Student: Which surface of the target, a phytocyanin domain-containing protein from the Solanaceae, does this antibody Fv cover?

The target sequence is: MAGCATNLMYLFLILGLAAPTLATEYMVGGSVGWSLDANLQLWLNGKTFKVGDVLVFNYDPKLCNLVQVDITGYSTCLPTNILYIDDSGKTTITLSKAGVFYYISSLSNTCLDGLKITITVL

The starting Fv is: VH: EVQLVQSGAEVKKPGASVKVSCKASGYTFTKYAMHWVRQAPGQGLEWIGYILLIIDYTTYRRKFQGRVTMTADTSTSTVYMELSSLRSEDTAVYYCARNSSPTLLTSPFSYWGQGTLVTVSS VL: DVQVTQSPSSLSASVGDRVTITCRSSQSLLYKIGKDALSWYLHKPGKAPQLLIYEASTRASGVPDRFSGSGSGTDFTLTISSLQPEDFATYYCQQGYSVPYTFGQGTKVEIK

Co-folded model of the target and the binder:
């Protein structure tokens, strides 16, 4: 259970009003963030992603990272084809193409322990 | 100011190994992937593999799998490529190259070492 | 694996000529709208390859504007609008979409 800790007590502050005319910005994992403590399947429920939307991954970089992989990397947790990698603690991804995209944390056993997500973009 | 300086030319016999070095300066060494690319006489450019220091991960083109090893020494900011069981067709100029981006592995190779000629002859 | 194939393999041209080189990929290189993982390099004997174009159409820093790239998906073109003496070299396209990264076989541009 030594997943990423999140510093997300900042949650929310933005009332989210200004974004409706542009793109929707999603905090992946909600207030818990990108962490083994997040229920990512529950967080996905009811969300529809479209081109132009933005994903924000907040995490403790000492515990996890953000890696965009292909379906093989996702299912095996072996990042055999890395498109994007960041360990800064805050990763912002603009969804700029329709399709299915895969994100994992590659540090320690975090991916095998469930820190991974599939994002379908319409 | 980014510089990649490679070790000097090598002459080897078939069956031997060679270890080529690439000393990096002018950037945060551990944030970027380092690729190796070679060109045999009369041939085009051939990608060999990369080492991704941010997660200590290597990947190699299948034809080199089992014969090539890439390592790094962070105290000297140096990447090494060792190629074993040398054959005459391994005669080539070997280049190290760095992506332009630390995060996008799709980014181009914007910085190159000067090249190291490895000659394999009996 | 993603293959990229260049045409022609060689050409002869004079200073001032317009030169066009094509690169075709076995699958789409589009990784986001408006961005393809396709780069072009110039390579002269005894020197390291030099990046010319990335993302199919973006000129690298310091590259003269006579070099331009176009195309998307699977079909890409490098154009040199007015060939200069320093442009006689071998040109390579390279896909960065997926491992193993691959180069085209090269196009040698020779003086006529």
């Amino acid at each position: 259970m030594a997943g990423c800790a999140t510093n997300l007590m900042y949650l929310f502050l933005i009332l989210g009003l200004a974004a409706p005319t542009l793109a929707t910005e999603y905090m992946v994992g909600g207030s818990v963030g990108w962490s083994l403590d997040a229920n990512l399947q529950l967080w996905l429920n009811g969300k529809t992603f479209k081109v132009g939307d933005v994903l924000v991954f907040n995490y403790d970089p000492k515990l996890c990272n953000l890696v965009q992989v292909d379906i093989t990397g996702y299912s095996t947790c072996l990042p055999t084809n890395i498109l994007y990698i960041d360990d800064s603690g805050k990763t912002t991804i603009t969804l700029s193409k329709a399709g299915v995209f895969y994100y994992i944390s590659s540090l320690s056993n975090t991916c095998l322990d469930g820190l991974k997500i599939t994002i379908t973009v319409l | 100011e980014v510089q990649l300086v490679q070790s000097g030319a090598e002459v080897k016999k078939p069956g031997a190994s060679v270890k080529v070095s690439c000393k990096a300066s002018g950037y945060t060494f551990t944030k970027y992937a380092m690729h190796w690319v070679r060109q045999a006489p009369g041939q085009g450019l051939e990608w060999i593999g990369y080492i991704l220091l941010i997660i200590d991960y290597t990947t190699y083109r299948r034809k080199f799998q089992g014969r090539v090893t890439m390592t790094a020494d962070t105290s000297t900011s140096t990447v090494y490529m060792e190629l074993s069981s040398l054959r005459s067709e391994d005669t080539a100029v070997y280049y190290c190259a760095r992506n332009s981006s630390p995060t996008l592995l799709t980014s181009p190779f914007s910085y190159w070492g000067q090249g190291t000629l490895v000659t394999v002859s009996s | 694996d993603v293959q990229v194939t260049q045409s022609p393999s060689s050409l002869s041209a004079s200073v001032g000529d317009r030169v066009t080189i094509t690169c075709r990929s076995s699958q789409s290189l589009l990784y986001k709208i408006g961005k393809d993982a396709l780069s072009w390099y110039l390579h002269k004997p005894g020197k390291a390859p030099q990046l010319l174009i990335y993302e199919a159409s973006t000129r690298a820093s310091g590259v003269p504007d006579r070099f331009s790239g176009s195309g998307s998906g699977t079909d890409f073109t490098l154009t040199i609008s007015s060939l200069q003496p320093e442009d006689f070299a071998t040109y390579y396209c390279q896909q960065g979409y997926s491992v193993p990264y691959t180069f085209g076989q090269g196009t040698k541009v020779e003086i006529k």

Tutor: It covers the strand from L83 to D86, the flanking loop residues P79 to I82 and D87, and another loop at S96 and K97. VH lies along the strand and reaches P79 and D87, while VL meets N81, S96 and K97. Numbering is sequential along each chain, and binder residues always carry VH or VL. Every structure and effect here is predicted, and none comes from measurement.

Student: Could you tell me whether VH Y57W together with VL Y101W tends to improve or spoil binding?

Tutor: The pair tends to spoil predicted binding. VH Y57 in CDR-H2 rests against target P79 and hydrogen-bonds to its backbone, while VL Y101 in CDR-L3 grazes target I82. With both tryptophans, the Fv has no reliable placement. The larger rings may fit poorly, but neither swap can be blamed alone.

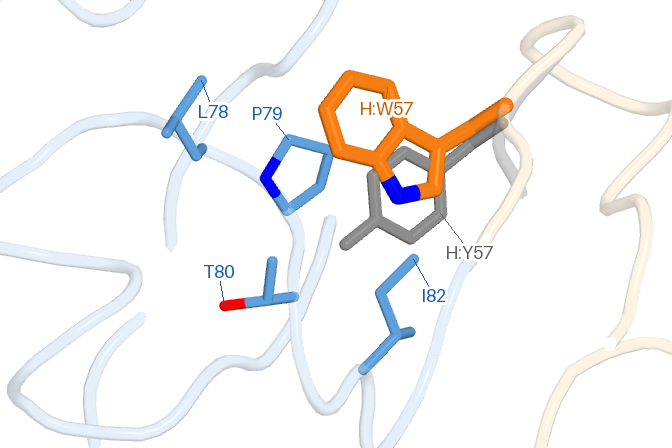
VH Y57W is shown near target P79, T80 and I82, with the old side chain gray, the new one orange and target residues blue. In every panel, a dashed line is a polar contact in that particular model; the description keeps to bonds found in a majority of the models.

Student: Does VL S98I reduce affinity for the target?

Tutor: Yes, it sharply reduces predicted affinity. This CDR-L3 serine only brushes target N81, and the isoleucine candidate cannot be placed with confidence. A branched, hydrophobic side chain may be unwelcome beside that polar residue.

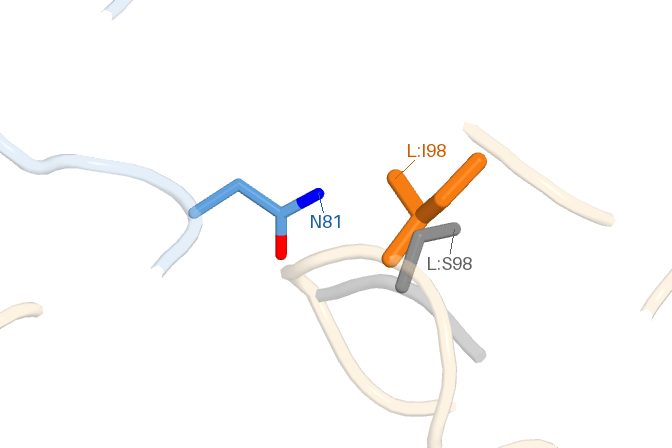
VL S98I is shown beside target N81.

Student: If the current lead acquires VL L30Y, which way does binding move?

Tutor: Downward, the prediction says. VL L30 in CDR-L1 hydrogen-bonds to target K97 through its backbone. Tyrosine could in principle keep that bond, yet its binding arrangement is uncertain, so the contacts leave the decline unexplained.

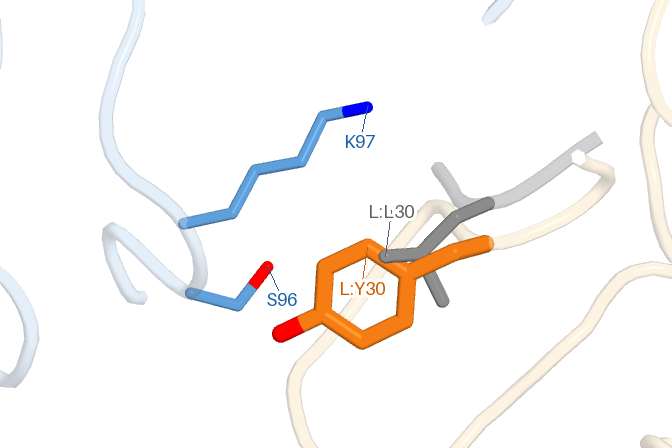
VL L30Y is shown with target S96 and K97.

Student: What is the expected affinity change for VH Y57A?

Tutor: A large decrease is expected. Alanine has neither the ring that lies against target P79 nor the hydroxyl to bond with its backbone, and no dependable complex emerges. That suggests the tyrosine anchors this end of the site.

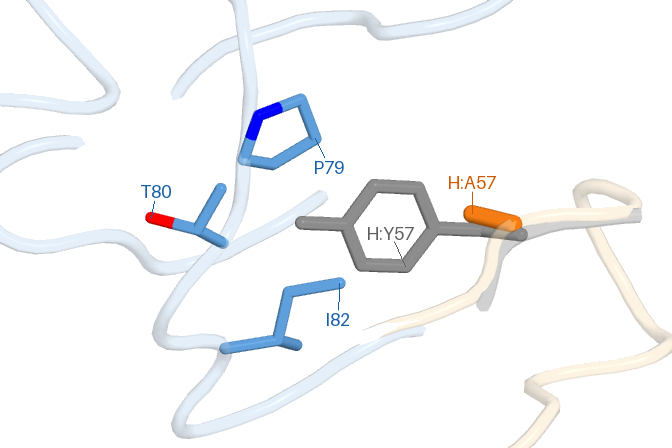
VH Y57A is shown with target P79, T80 and I82.

Student: Does VH Y50W show enhanced affinity over the current lead?

Tutor: No, its computed affinity is diminished. This CDR-H2 tyrosine just reaches target I82, and with tryptophan the docking becomes uncertain. There may be too little room for a larger ring.

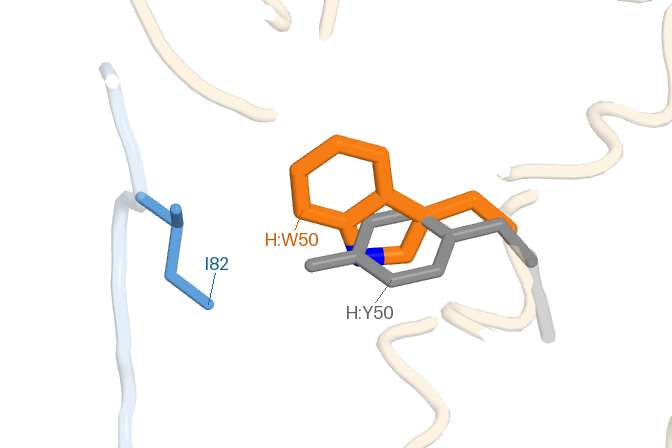
VH Y50W is shown beside target I82.

Student: Does VL I33N tend to help or spoil binding?

Tutor: It is predicted to spoil it badly. VL I33 in CDR-L1 sits against target S96 and K97 and shares a backbone hydrogen bond with S96. Asparagine gives no trustworthy placement; perhaps its polar amide is costly to bury against this loop.

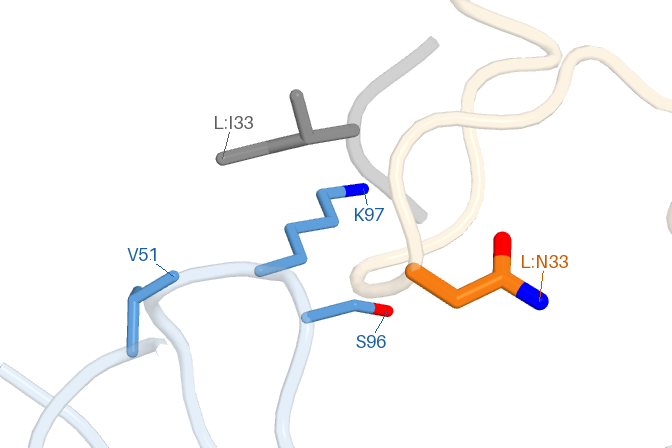
VL I33N is overlaid on the earlier design's pose, near target V51, S96 and K97.

Student: Does combining VH I54R with VL I33A reduce affinity?

Tutor: No, it raises predicted affinity, and this candidate becomes the current lead. VH I54 in CDR-H2 leans on target I85 and D87. Arginine keeps the I85 contact and forms a salt bridge with D87, while VH K31 loses its own bridge to that aspartate. VL A33 gives up target K97 but still touches and hydrogen-bonds to S96. Arginine's long stem and charged tip plausibly suit a hydrophobic residue next to an acid, though the two swaps share the credit.

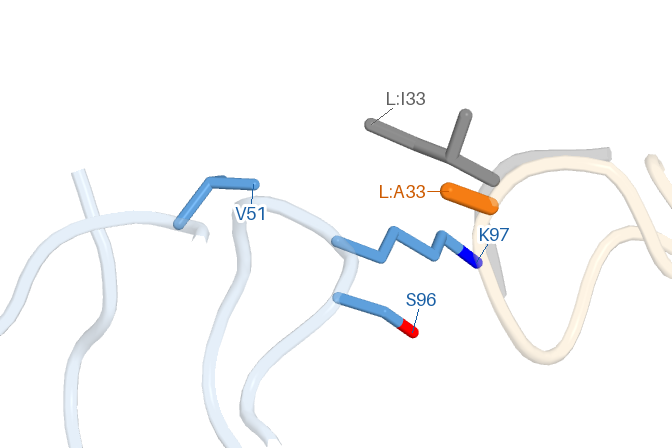
VL I33A is shown with target V51, S96 and K97.

Student: Suppose that lead acquires VH Y57N and VH L105D. Where does binding go?

Tutor: Steeply downward in the prediction, with no convincing bound arrangement. Asparagine removes the ring that meets target P79. VH L105 in CDR-H3 lies against target I82 and pairs its backbone with L83, so aspartate would bring a charge to a hydrophobic spot. Either swap could be responsible.

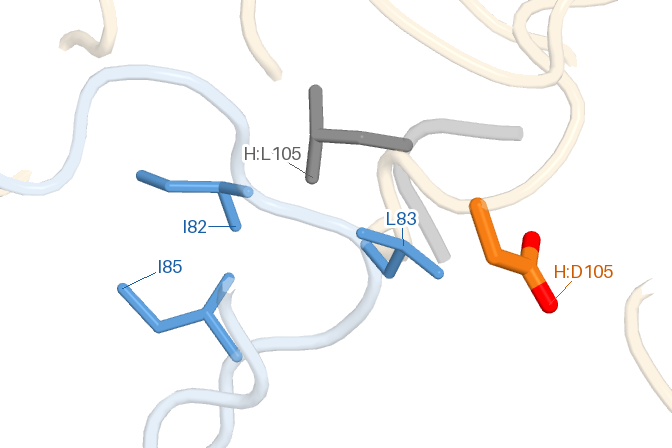
VH L105D is overlaid on the earlier design's pose, near target I82, L83 and I85.

Student: What affinity change should I expect from VH T59A?

Tutor: None to speak of is predicted, so the lead keeps its threonine. This CDR-H2 residue skims target T80, and alanine makes no steady contact. That light touch seems to contribute little.

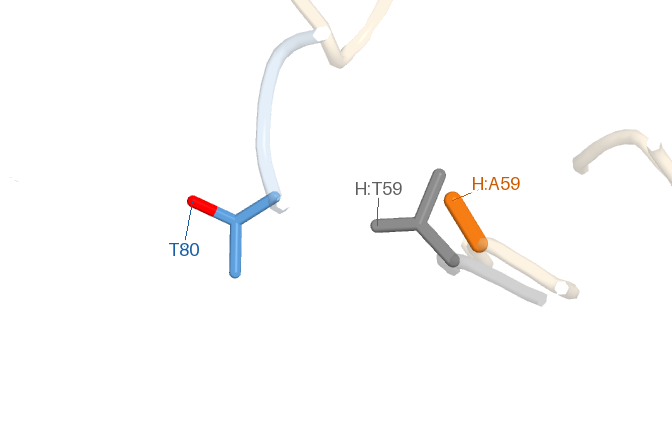
VH T59A is shown beside target T80.

Student: Is affinity enhanced over the current lead with VL Y101E?

Tutor: No, modelled affinity is greatly diminished. The tyrosine hardly meets target I82, yet glutamate leaves the complex poorly defined. A charge near isoleucine may be unfavorable, or the ring may support the antibody's own loops.

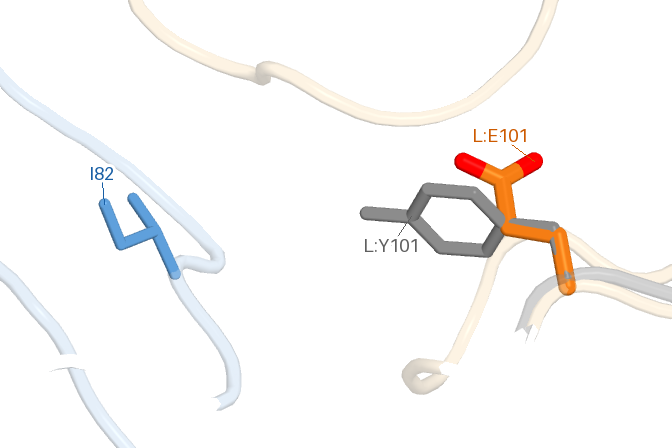
VL Y101E is overlaid on the earlier design's pose, beside target I82.

Student: Can you say whether VH T103K tends to improve or spoil binding?

Tutor: It tends to improve predicted binding, and the swap joins the lead. This CDR-H3 threonine rests on target Y84 and I85, with a backbone-to-backbone hydrogen bond to I85. Lysine preserves all of that and reaches target D86, forming a salt bridge. Neighboring VH L104 also comes against Y84. The likely gain is a matched charge added without disturbing the strand pairing.

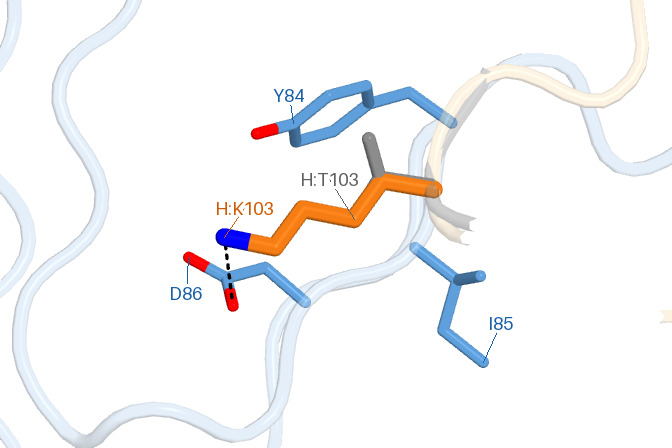
VH T103K is shown with target Y84, I85 and D86.

Student: Does VL L30E lower affinity?

Tutor: No, it raises computed affinity and is carried forward. The backbone hydrogen bond to target K97 remains, while leucine's packing against that lysine gives way to a salt bridge. Since tyrosine fares worse here in the starting design, complementary charge seems more useful than bulk.

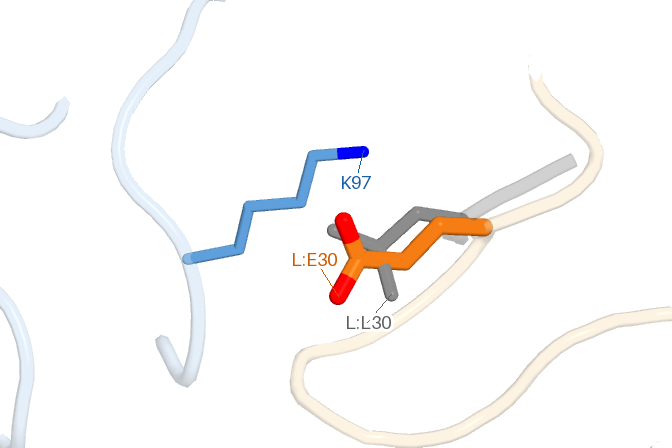
VL L30E is shown beside target K97.

Student: If the current lead takes on VH R54S and VH L105V, which direction does binding move?

Tutor: Far downward, as modelled. Serine loses the salt bridge to target D87 and only grazes I85 and D87. Valine still meets target I82, but the backbone bond to L83 disappears, and VH K103 stops packing against I85. The hold along the strand appears to loosen, though the swaps' separate effects are unknown.

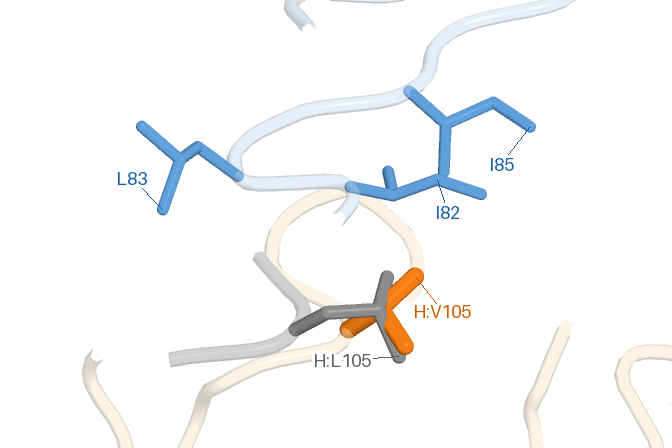
VH L105V is shown with target I82, L83 and I85.

Student: What change in affinity is expected for VL Y101T?

Tutor: A large predicted decrease. As with glutamate, replacing the tyrosine beside target I82 leaves no reliable placement. Threonine is neutral, so charge alone cannot explain both results. A structural role for the ring seems more plausible, although its faint target contact cannot establish that.

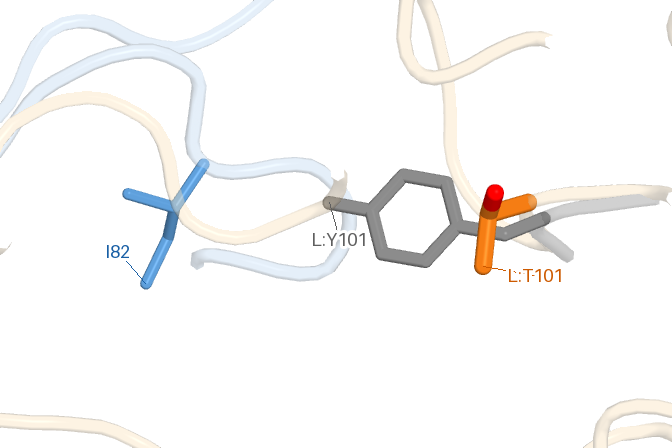
VL Y101T is overlaid on the earlier design's pose, beside target I82.

Student: Does the VH I55Q candidate show enhanced affinity over the current lead?

Tutor: No, predicted affinity is much diminished. Both side chains at this CDR-H2 position touch target I85, but with glutamine VH R54 loses its I85 contact, while VL V99 gains packing against target N81. A polar amide is probably a poor partner for I85, even though it stays in contact.

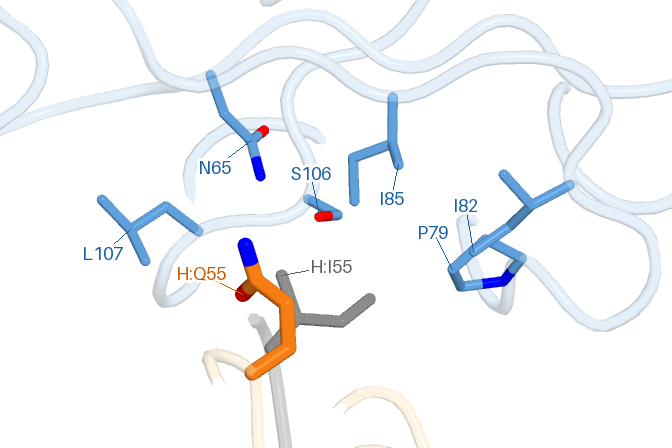
VH I55Q is shown among target N65, P79, I82, I85, S106 and L107.

Student: Would VL K32E tend to improve binding or spoil it?

Tutor: It is predicted to improve it, and the lead adopts it. The CDR-L1 lysine lightly brushes target T94 and S96; glutamate lightly brushes S96 and K97. No salt bridge appears, so direct contacts explain little. Exchanging a positive charge for a negative one near K97 may help at a distance.

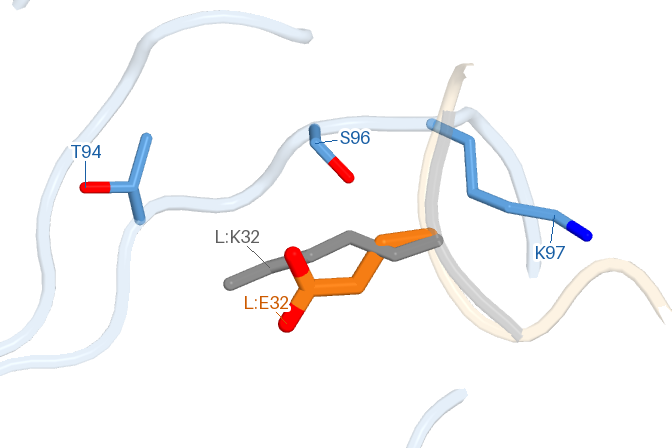
VL K32E is shown with target T94, S96 and K97.

Student: Does VH R54Y reduce affinity?

Tutor: Yes, it reduces expected affinity, so arginine stays. Tyrosine still lies against target I85 and D87 but cannot form the salt bridge. This single swap suggests that the positive charge matters beyond simply filling the space.

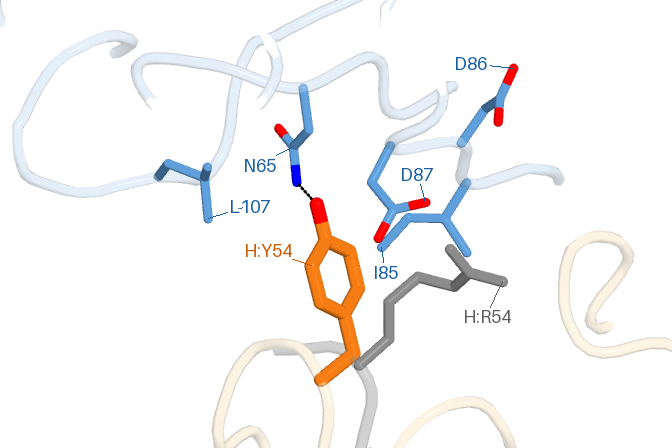
VH R54Y is shown near target I85, D86 and D87.

Student: Which design comes out best overall?

Tutor: The one carrying VH I54R and T103K with VL L30E, K32E and I33A. Its predicted binding is far better than the starting design's, and its interface is confidently modelled.

Its sequence is: VH: EVQLVQSGAEVKKPGASVKVSCKASGYTFTKYAMHWVRQAPGQGLEWIGYILLRIDYTTYRRKFQGRVTMTADTSTSTVYMELSSLRSEDTAVYYCARNSSPKLLTSPFSYWGQGTLVTVSS VL: DVQVTQSPSSLSASVGDRVTITCRSSQSLEYEAGKDALSWYLHKPGKAPQLLIYEASTRASGVPDRFSGSGSGTDFTLTISSLQPEDFATYYCQQGYSVPYTFGQGTKVEIK

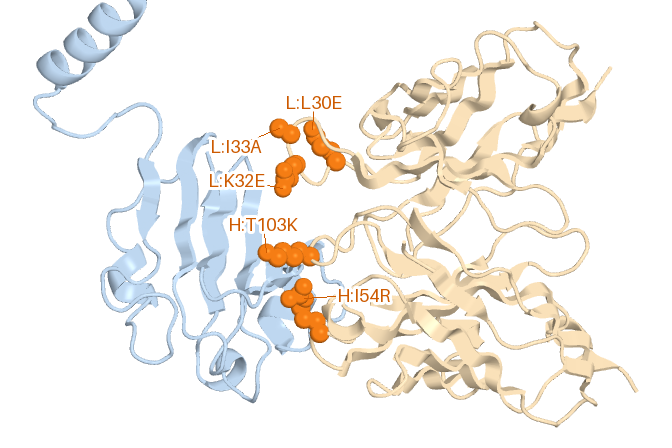
The whole final complex is shown with the target pale blue, the binder pale orange and side chains that differ from the start as orange spheres.

Student: So what does this target want from a binder?

Tutor: The predictions favor backbone pairing and hydrophobic contact along the strand, with matched charges around it. VH K103 and VH L105 hydrogen-bond to the backbone of target I85 and L83. Leucine at VH 105 covers target I82, isoleucine at VH 55 meets I85, and tyrosine at VH 57 holds P79, while the backbone of VL V99 bonds to N81.

They also favor long, positive side chains at VH 54 and VH 103, facing target D87 and D86, and glutamates at VL 30 and VL 32 near target K97. Alanine is accommodated at VL 33 beside target S96, though its own benefit is unresolved.

They disfavor polar amides at VH 55 and VL 33, extra bulk at VH 50 and VL 98, and removing the arginine at VH 54 or the tyrosines at VH 57 and VL 101. A faint contact does not make a position free to change: VH 59 tolerates alanine, but the predictions strongly favor keeping VL S98 and VL Y101.